# Designing a minibinder against a PaaI family thioesterase

The target is a PaaI family thioesterase.

Target sequence: MKGAGGPTAEAASFSSEASGTMSPDELNALVQRQFPDYAACRVTDASGTHLLMEADGTRLRTRPGGTISGPEQAGLVDLAAFLLINARLGRSTPMALTTSLQISYLNRPRPGLLRTHARMAKFGRRLCVVLAELSDEAGDLAASATVTYSVPPADAGRLTG

Starting binder: SSADEMIDYMLEAFKLHLENPFQRFYEQVYDIAFDYMEKNGFKDSEKFKRARELQRQAEEAKKSGASPEEVRRIRREAVETLEEAIAEKRAQ

The predicted pose of the binder on its target:
Amino acid sequence: MKGAGGPTAEAASFSSEASGTMSPDELNALVQRQFPDYAACRVTDASGTHLLMEADGTRLRTRPGGTISGPEQAGLVDLAAFLLINARLGRSTPMALTTSLQISYLNRPRPGLLRTHARMAKFGRRLCVVLAELSDEAGDLAASATVTYSVPPADAGRLTG
Amino acid sequence: SSADEMIDYMLEAFKLHLENPFQRFYEQVYDIAFDYMEKNGFKDSEKFKRARELQRQAEEAKKSGASPEEVRRIRREAVETLEEAIAEKRAQ
Repeated sequence: MKGAGGPTAEAASFSSEASGTMSPDELNALVQRQFPDYAACRVTDASGTHLLMEADGTRLRTRPGGTISGPEQAGLVDLAAFLLINARLGRSTPMALTTSLQISYLNRPRPGLLRTHARMAKFGRRLCVVLAELSDEAGDLAASATVTYSVPPADAGRLTG
Repeated sequence: SSADEMIDYMLEAFKLHLENPFQRFYEQVYDIAFDYMEKNGFKDSEKFKRARELQRQAEEAKKSGASPEEVRRIRREAVETLEEAIAEKRAQ
């Protein structure tokens, strides 16, 4: 069989066949449509249980002294959690909403490539818990977070249209 | 009903936003929720229309540099007005 021949064929075979989850390409399209303030972000891997997202930290706000601000870091971990939940549900779910975000700032990251690793700790009918870690380009852990989401009634998720 | 369940979820989300200002951007959430309610019986509700306008005014105030307290005040009024709209609709 003549495959796609491009770099996306490998990603598509990994994601789209696994469990009916949203692929990185679908998640990145969602970000472009719904979250233009996060244009610096790109999902590089996704499944129903984990997600990896990169961000161009040179496009994020900094504190005096030149490190990435806490609010920017919180936004990255929250977006990664949202995208993991959408990936697990297999559809765009804009009414999945953060109810709690607990974050520990461990090191102050400088502008550069940032990586967020998110994993599903709890996938309930109405409640999800995601654990997220944000690392700088050197691989040093900048922040660790627990993000809790409410998930809307199933019918409502299909009516957002 | 499933529409009532979703409307309750949306109202609680708006209340949560009032209490937790560090949360993810809610602008898209408000538009989706108000559109849903219009399609589900609130199109002709005067209190619903007022609540939607108040929420729009809150976003304009934020964009114009109003204090977080002023923006929250307008949003609180929007939520309270929406609660009244929901109560009226359910009393019918």

All structures and binding effects described here are computed rather than measured.

## The loop and its neighboring helices

What happens when the binder takes A to V at position 13, R to L at position 24 and Y to S at position 26? A13 grazes target L97, R24 rests on target F82, and Y26 lies against target L97.

The variant is a better predicted binder and becomes the incumbent. L24 nestles among target F35, Y38, D78, L79 and F82, S26 meets target Q34 and F35, and V13 brushes target M95 and L97. Leucine plausibly suits the largely nonpolar pocket, though the replacements share the credit.

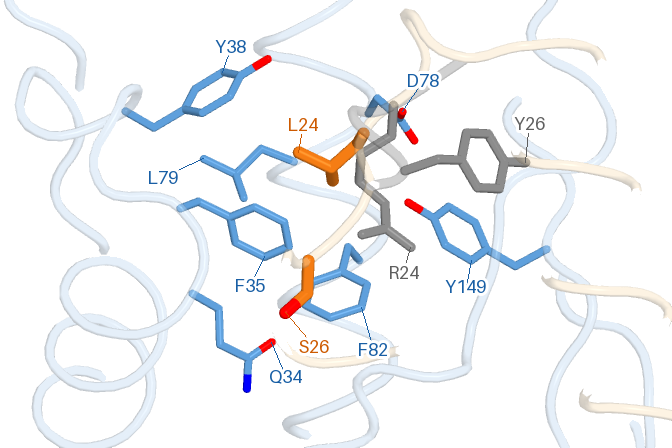
R to L at position 24 and Y to S at position 26 near target Q34, F35, Y38 and F82, with old side chains gray, new ones orange and target residues blue. These views use one predicted model apiece and draw its polar contacts as dashes; the text counts only contacts that most of the models share.

How does the incumbent fare with M to I at position 10, L to R at position 24, Q to M at position 28 and V to S at position 29? On the target, M10 touches M95 and L159, L24 fills its pocket, Q28 skims R33 and Q34, and V29 covers P94 and M95.

This set is computed to be strongly unfavorable. R24 forms a salt bridge with target D78 but leaves Y38, L79 and F82. M28 meets target Q34, while I10 and S29 make only faint contact. The new charge pair probably cannot repay the lost nonpolar packing.

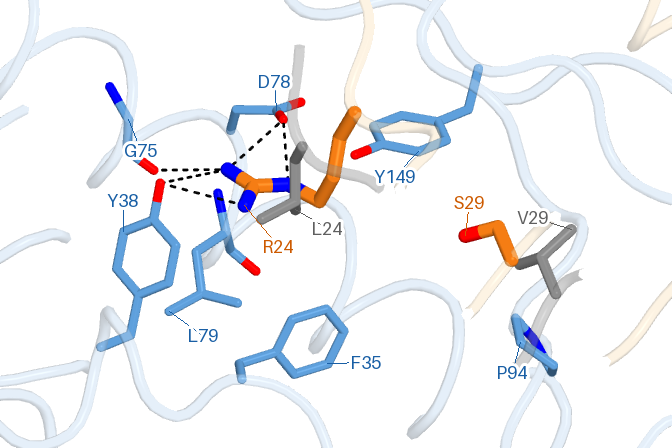
L to R at position 24 and V to S at position 29 near target F35, D78 and P94.

What follows from M to Y at position 6, L to Q at position 16, Q to E at position 28 and V to A at position 29? M6 touches target P153 and A156, L16 touches target L97, and Q28 and V29 sit as before.

Predicted binding improves, and all four replacements enter the incumbent. Y6 adds target P152, while E28 gains a salt bridge to target R33, a hydrogen bond to Q34 and packing on P94. Q16 and A29 keep their predecessors' partners. Ring-on-proline packing and complementary charge may both contribute.

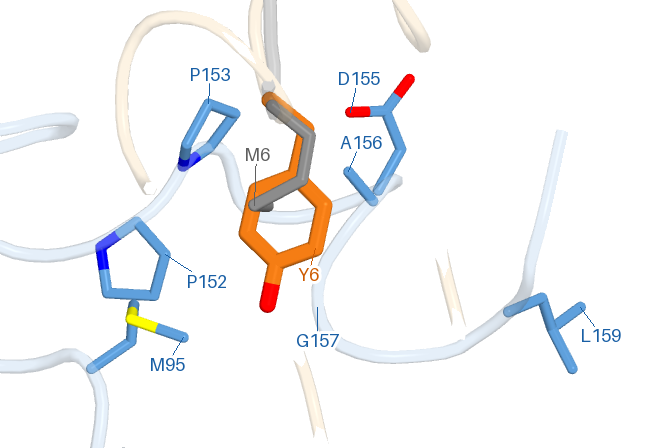
M to Y at position 6 near target P152, P153 and A156.

## The first helix and the target's proline-rich stretch

What is the effect of Y to Q at position 6, Y to V at position 9, V to R at position 13 and N to H at position 40? Y6 covers target P152, P153 and A156. Y9 lies against target M95 and V151 through P153, hydrogen bonding to S150 and the backbones of M95 and S150. V13 touches target M95 and L97, and N40 has no stable partner.

The result is a much poorer predicted binder, in a shifted pose. V9 and H40 make no lasting contact, and Q6 only grazes target L159. R13 picks up a hydrogen bond to target S150, apparently too little to replace two tyrosines.

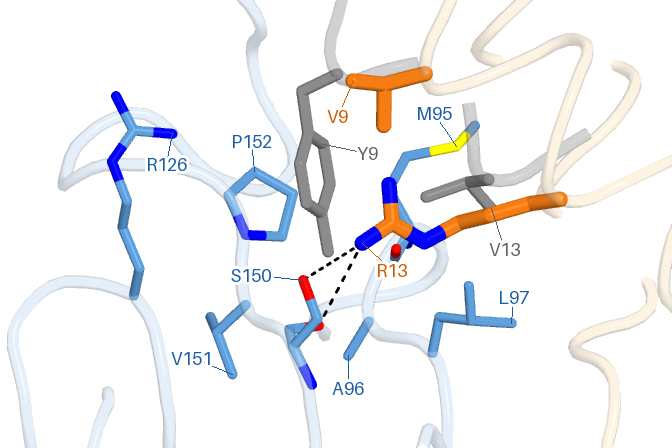
Y to V at position 9 and V to R at position 13 near target M95, L97 and S150.

Keeping Y6, what comes of Y to V at position 9, E to H at position 28 and A to T at position 29? Y9 bonds to target M95 and S150, E28 to target R33 and Q34, and A29 touches target P94 and M95.

The combination is computed to be highly unfavorable. V9 merely brushes target M95 and P152, H28 keeps only target Q34, and T29 only target M95. Valine lacks tyrosine's reach and hydroxyl, and the salt bridge is also gone, so two sites probably suffer.

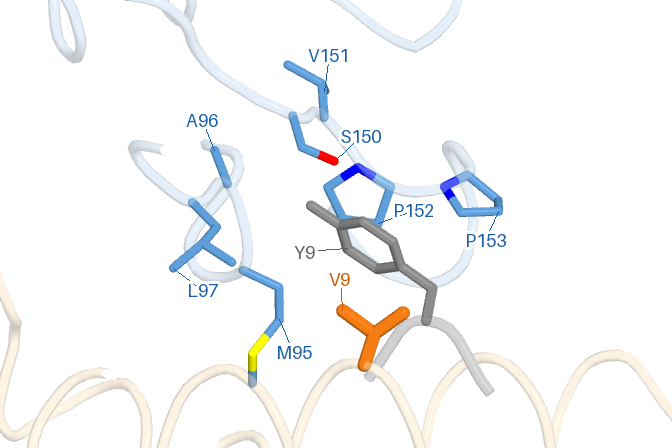
Y to V at position 9 near target M95, S150 and P152.

## The pocket and its rim

How do Y to M at position 6, V to A at position 13 and L to R at position 24 play out? Y6 lies on the target's P152 and P153, V13 on its M95 and L97, and L24 in its pocket.

Predicted binding falls sharply with this return to starting residues. R24 pairs with target D78 but misses Y38 and F82, A13 hardly reaches the target, and M6 loses target A156. Thinner nonpolar contact is the likely cost.

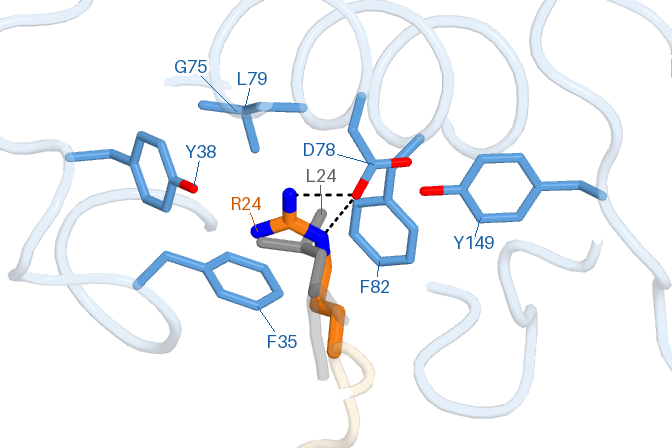
L to R at position 24 near target Y38, D78 and F82.

What about F to M at position 25 with E to G at position 28? F25 lightly touches target F35 and L97, while E28 engages target R33, Q34 and P94.

This variant is a poorer predicted binder. M25 skims target Q34 and F35, G28 holds nothing, and binder A29 loses its contacts. Glycine removes the salt bridge and may also loosen the binder's second helix.

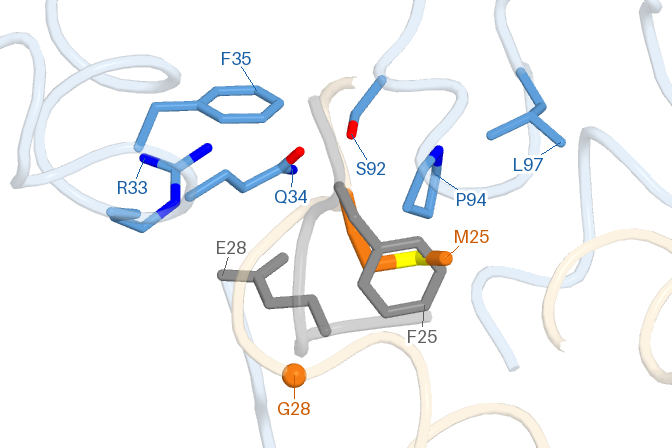
E to G at position 28 and F to M at position 25 near target R33, Q34 and F35.

## The surface around target P94 and M95

What results from Y to W at position 6 and Y to I at position 9? Both tyrosines touch target P152 and P153, and Y9 bonds to M95 and S150.

The pair is computed to be unfavorable. W6 spreads over target M95, P152, A156 and G157, but I9 retains only P152. The larger ring may offset some lost packing, yet the hydrogen bonds from position 9 are gone.

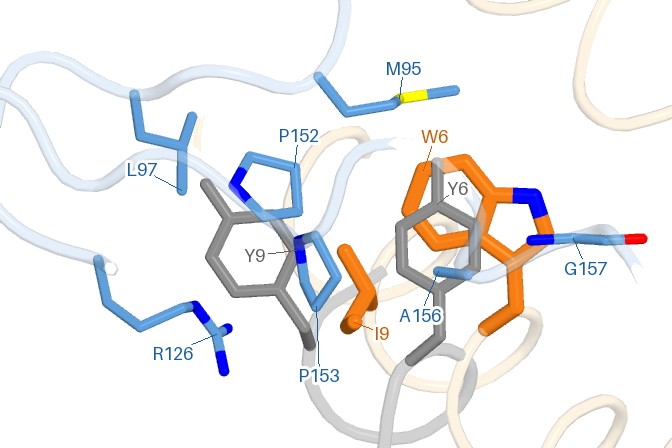
Y to I at position 9 and Y to W at position 6 near target M95, P152 and A156.

How does the binder respond to I to E at position 32 and R to Q at position 72? I32 rests on target P94, and R72 has no regular target partner.

A better predicted binder emerges and takes over as the incumbent. E32 still rests on target P94, and Q72 makes no stable contact. The contacts do not explain the gain.

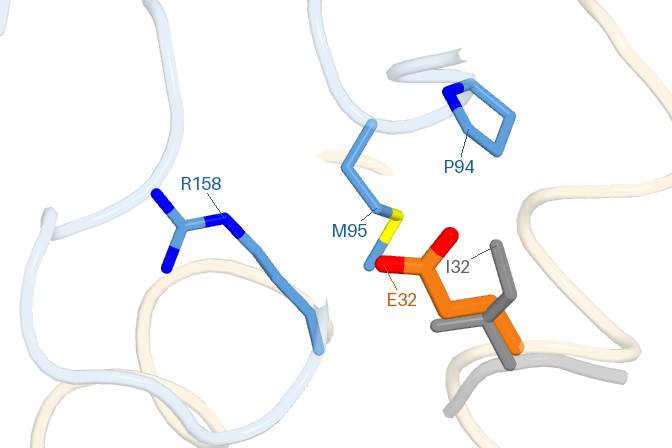
I to E at position 32 near target P94, M95 and R158.

What do Y to D at position 9 and M to F at position 10 bring? Y9 sits between target M95 and S150 through P153, and M10 touches target M95.

They are computed to be very unfavorable, and the pose moves. D9 forms a salt bridge with target R126 and a hydrogen bond with S150, while F10 lands on target L97. These links seem a poor exchange for the tyrosine's packing and backbone bonds.

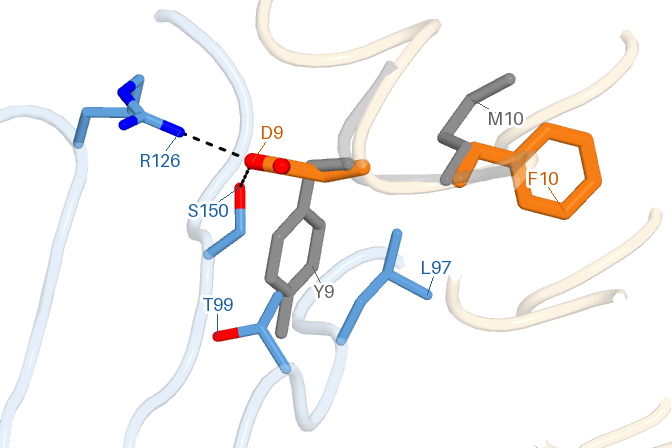
Y to D at position 9 and M to F at position 10 near target L97, R126 and S150, with the old binder laid onto the new pose.

## Contacts on either side of the loop

What happens with Y to M at position 6, V to A at position 13, L to R at position 24 and A to V at position 29? On the target, Y6 touches P152 and A156, V13 touches M95 and L97, L24 occupies the pocket, and A29 meets P94 and M95.

The variant is a far poorer predicted binder. M6, A13 and V29 retain some packing, but R24 only skims target Q34, F35 and Y38, and binder S26 loses its hydrogen bond. The vacated pocket is a likely contributor.

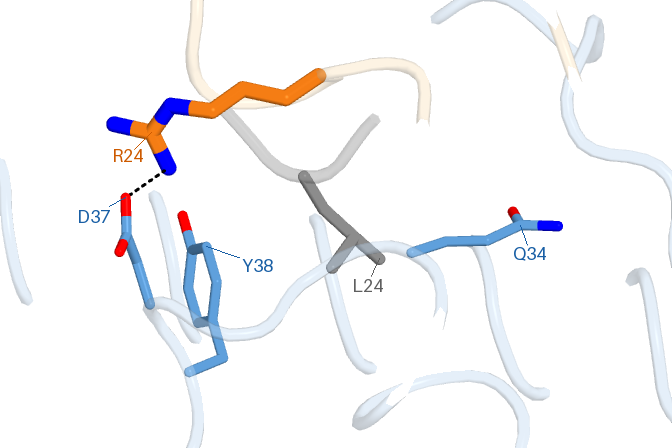
L to R at position 24 near target Q34, D37 and Y38, with the old binder laid onto the new pose.

Where do S to L at position 26 and E to L at position 28 lead? Both original residues hydrogen bond to target Q34 and touch P94, and E28 pairs with target R33.

Computed binding is much weaker. L28 lies against target Q34, F35 and P94, L26 finds no lasting partner, and binder L24 loses target F35 and F82. The rim appears to need polar partners, which leucine cannot supply.

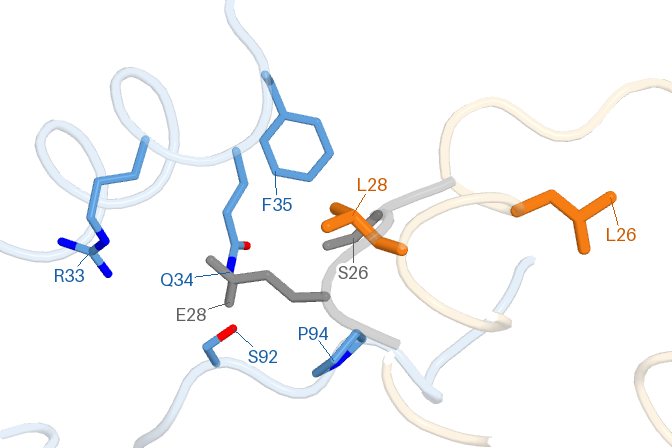
E to L at position 28 and S to L at position 26 near target R33, Q34 and P94.

How does the incumbent take E to K at position 5, Q to S at position 16 and E to H at position 28? E5 forms a salt bridge with target R126 and touches P153, Q16 touches target L97, and E28 bonds to target R33 and Q34.

These replacements are computed to be unfavorable. S16 and H28 preserve the packing, but both salt bridges and the bond from position 28 to target Q34 disappear, and K5 just grazes target P153. The target's arginines probably prefer acidic partners.

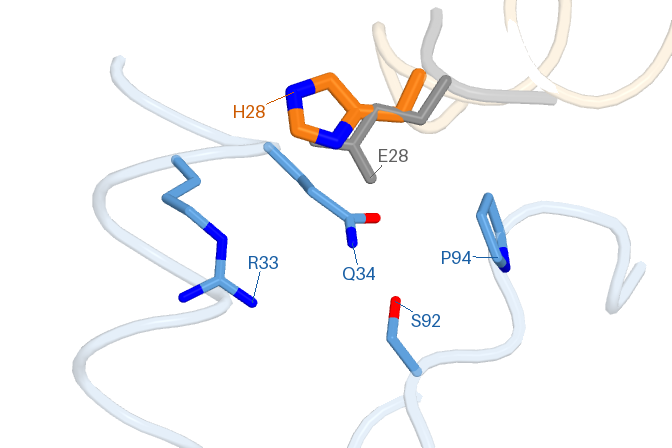
E to H at position 28 near target R33, Q34 and P94.

What comes of Y to N at position 6, L to N at position 24 and Y to L at position 36? Y6 covers target P152 and A156, L24 sits in the pocket, and Y36 brushes target A156.

Predicted binding drops steeply. N24 hydrogen bonds to target Y38, D78 and the G75 backbone but gives up L79 and F82. N6 keeps only target A156, and L36 meets target M95. Burying polar groups costs them their water, so the new bonds may yield little.

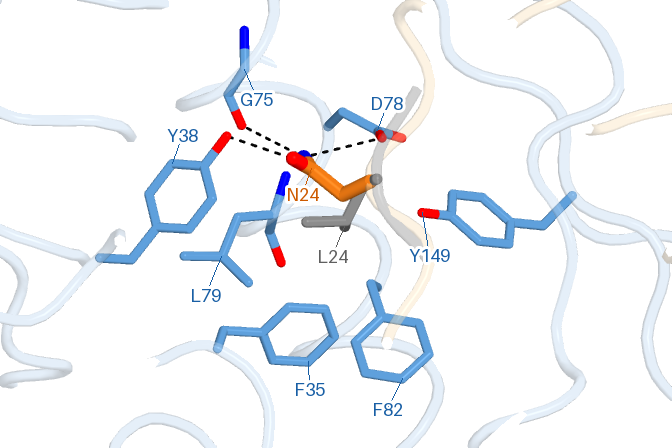
L to N at position 24 near target Y38, G75 and D78.

What is the outcome of Y to S at position 9 with A to V at position 29? Y9 packs and bonds around target M95 and S150, and A29 touches target P94 and M95.

This is a much poorer predicted binder, with no reliable pose from which to read contacts. Serine presumably cannot span the tyrosine's site, though valine's share is not isolated.

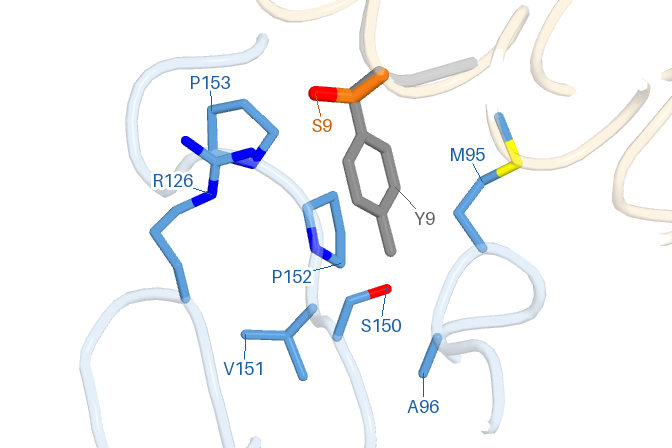
Y to S at position 9 near target M95, S150 and P152, with the variant laid onto the earlier design's pose.

## What the target wants

The best design is the incumbent that gains E32 and Q72. It is a far better predicted binder than the start, with a confidently modelled interface.

Its sequence: SSADEYIDYMLEVFKQHLENPFQLFSEEAYDEAFDYMEKNGFKDSEKFKRARELQRQAEEAKKSGASPEEVQRIRREAVETLEEAIAEKRAQ

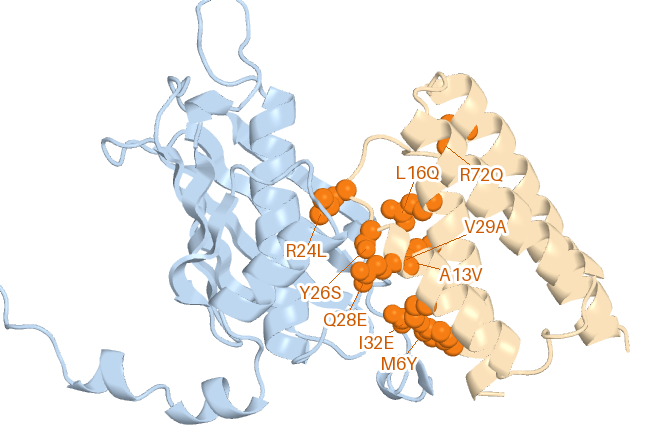
The final complex, with the target pale blue, the binder pale orange and side chains that differ from the start as orange spheres.

Because replacements come in groups, individual roles remain inferences. The predictions favor tyrosine at binder position 9, combining packing with hydrogen bonds to target M95 and S150, and leucine at position 24, among target F35, Y38, L79 and F82. They favor glutamates at binder positions 28 and 5, facing target R33 and R126, and a small polar serine at position 26 beside target Q34. Binder Y6 on target P152, with V13 and A29 around target M95, supplies supporting packing.

The predictions argue against shortening the side chain at position 9, putting a polar or charged one at position 24, or stripping the acid and hydrogen bonds from the rim at target R33 and Q34.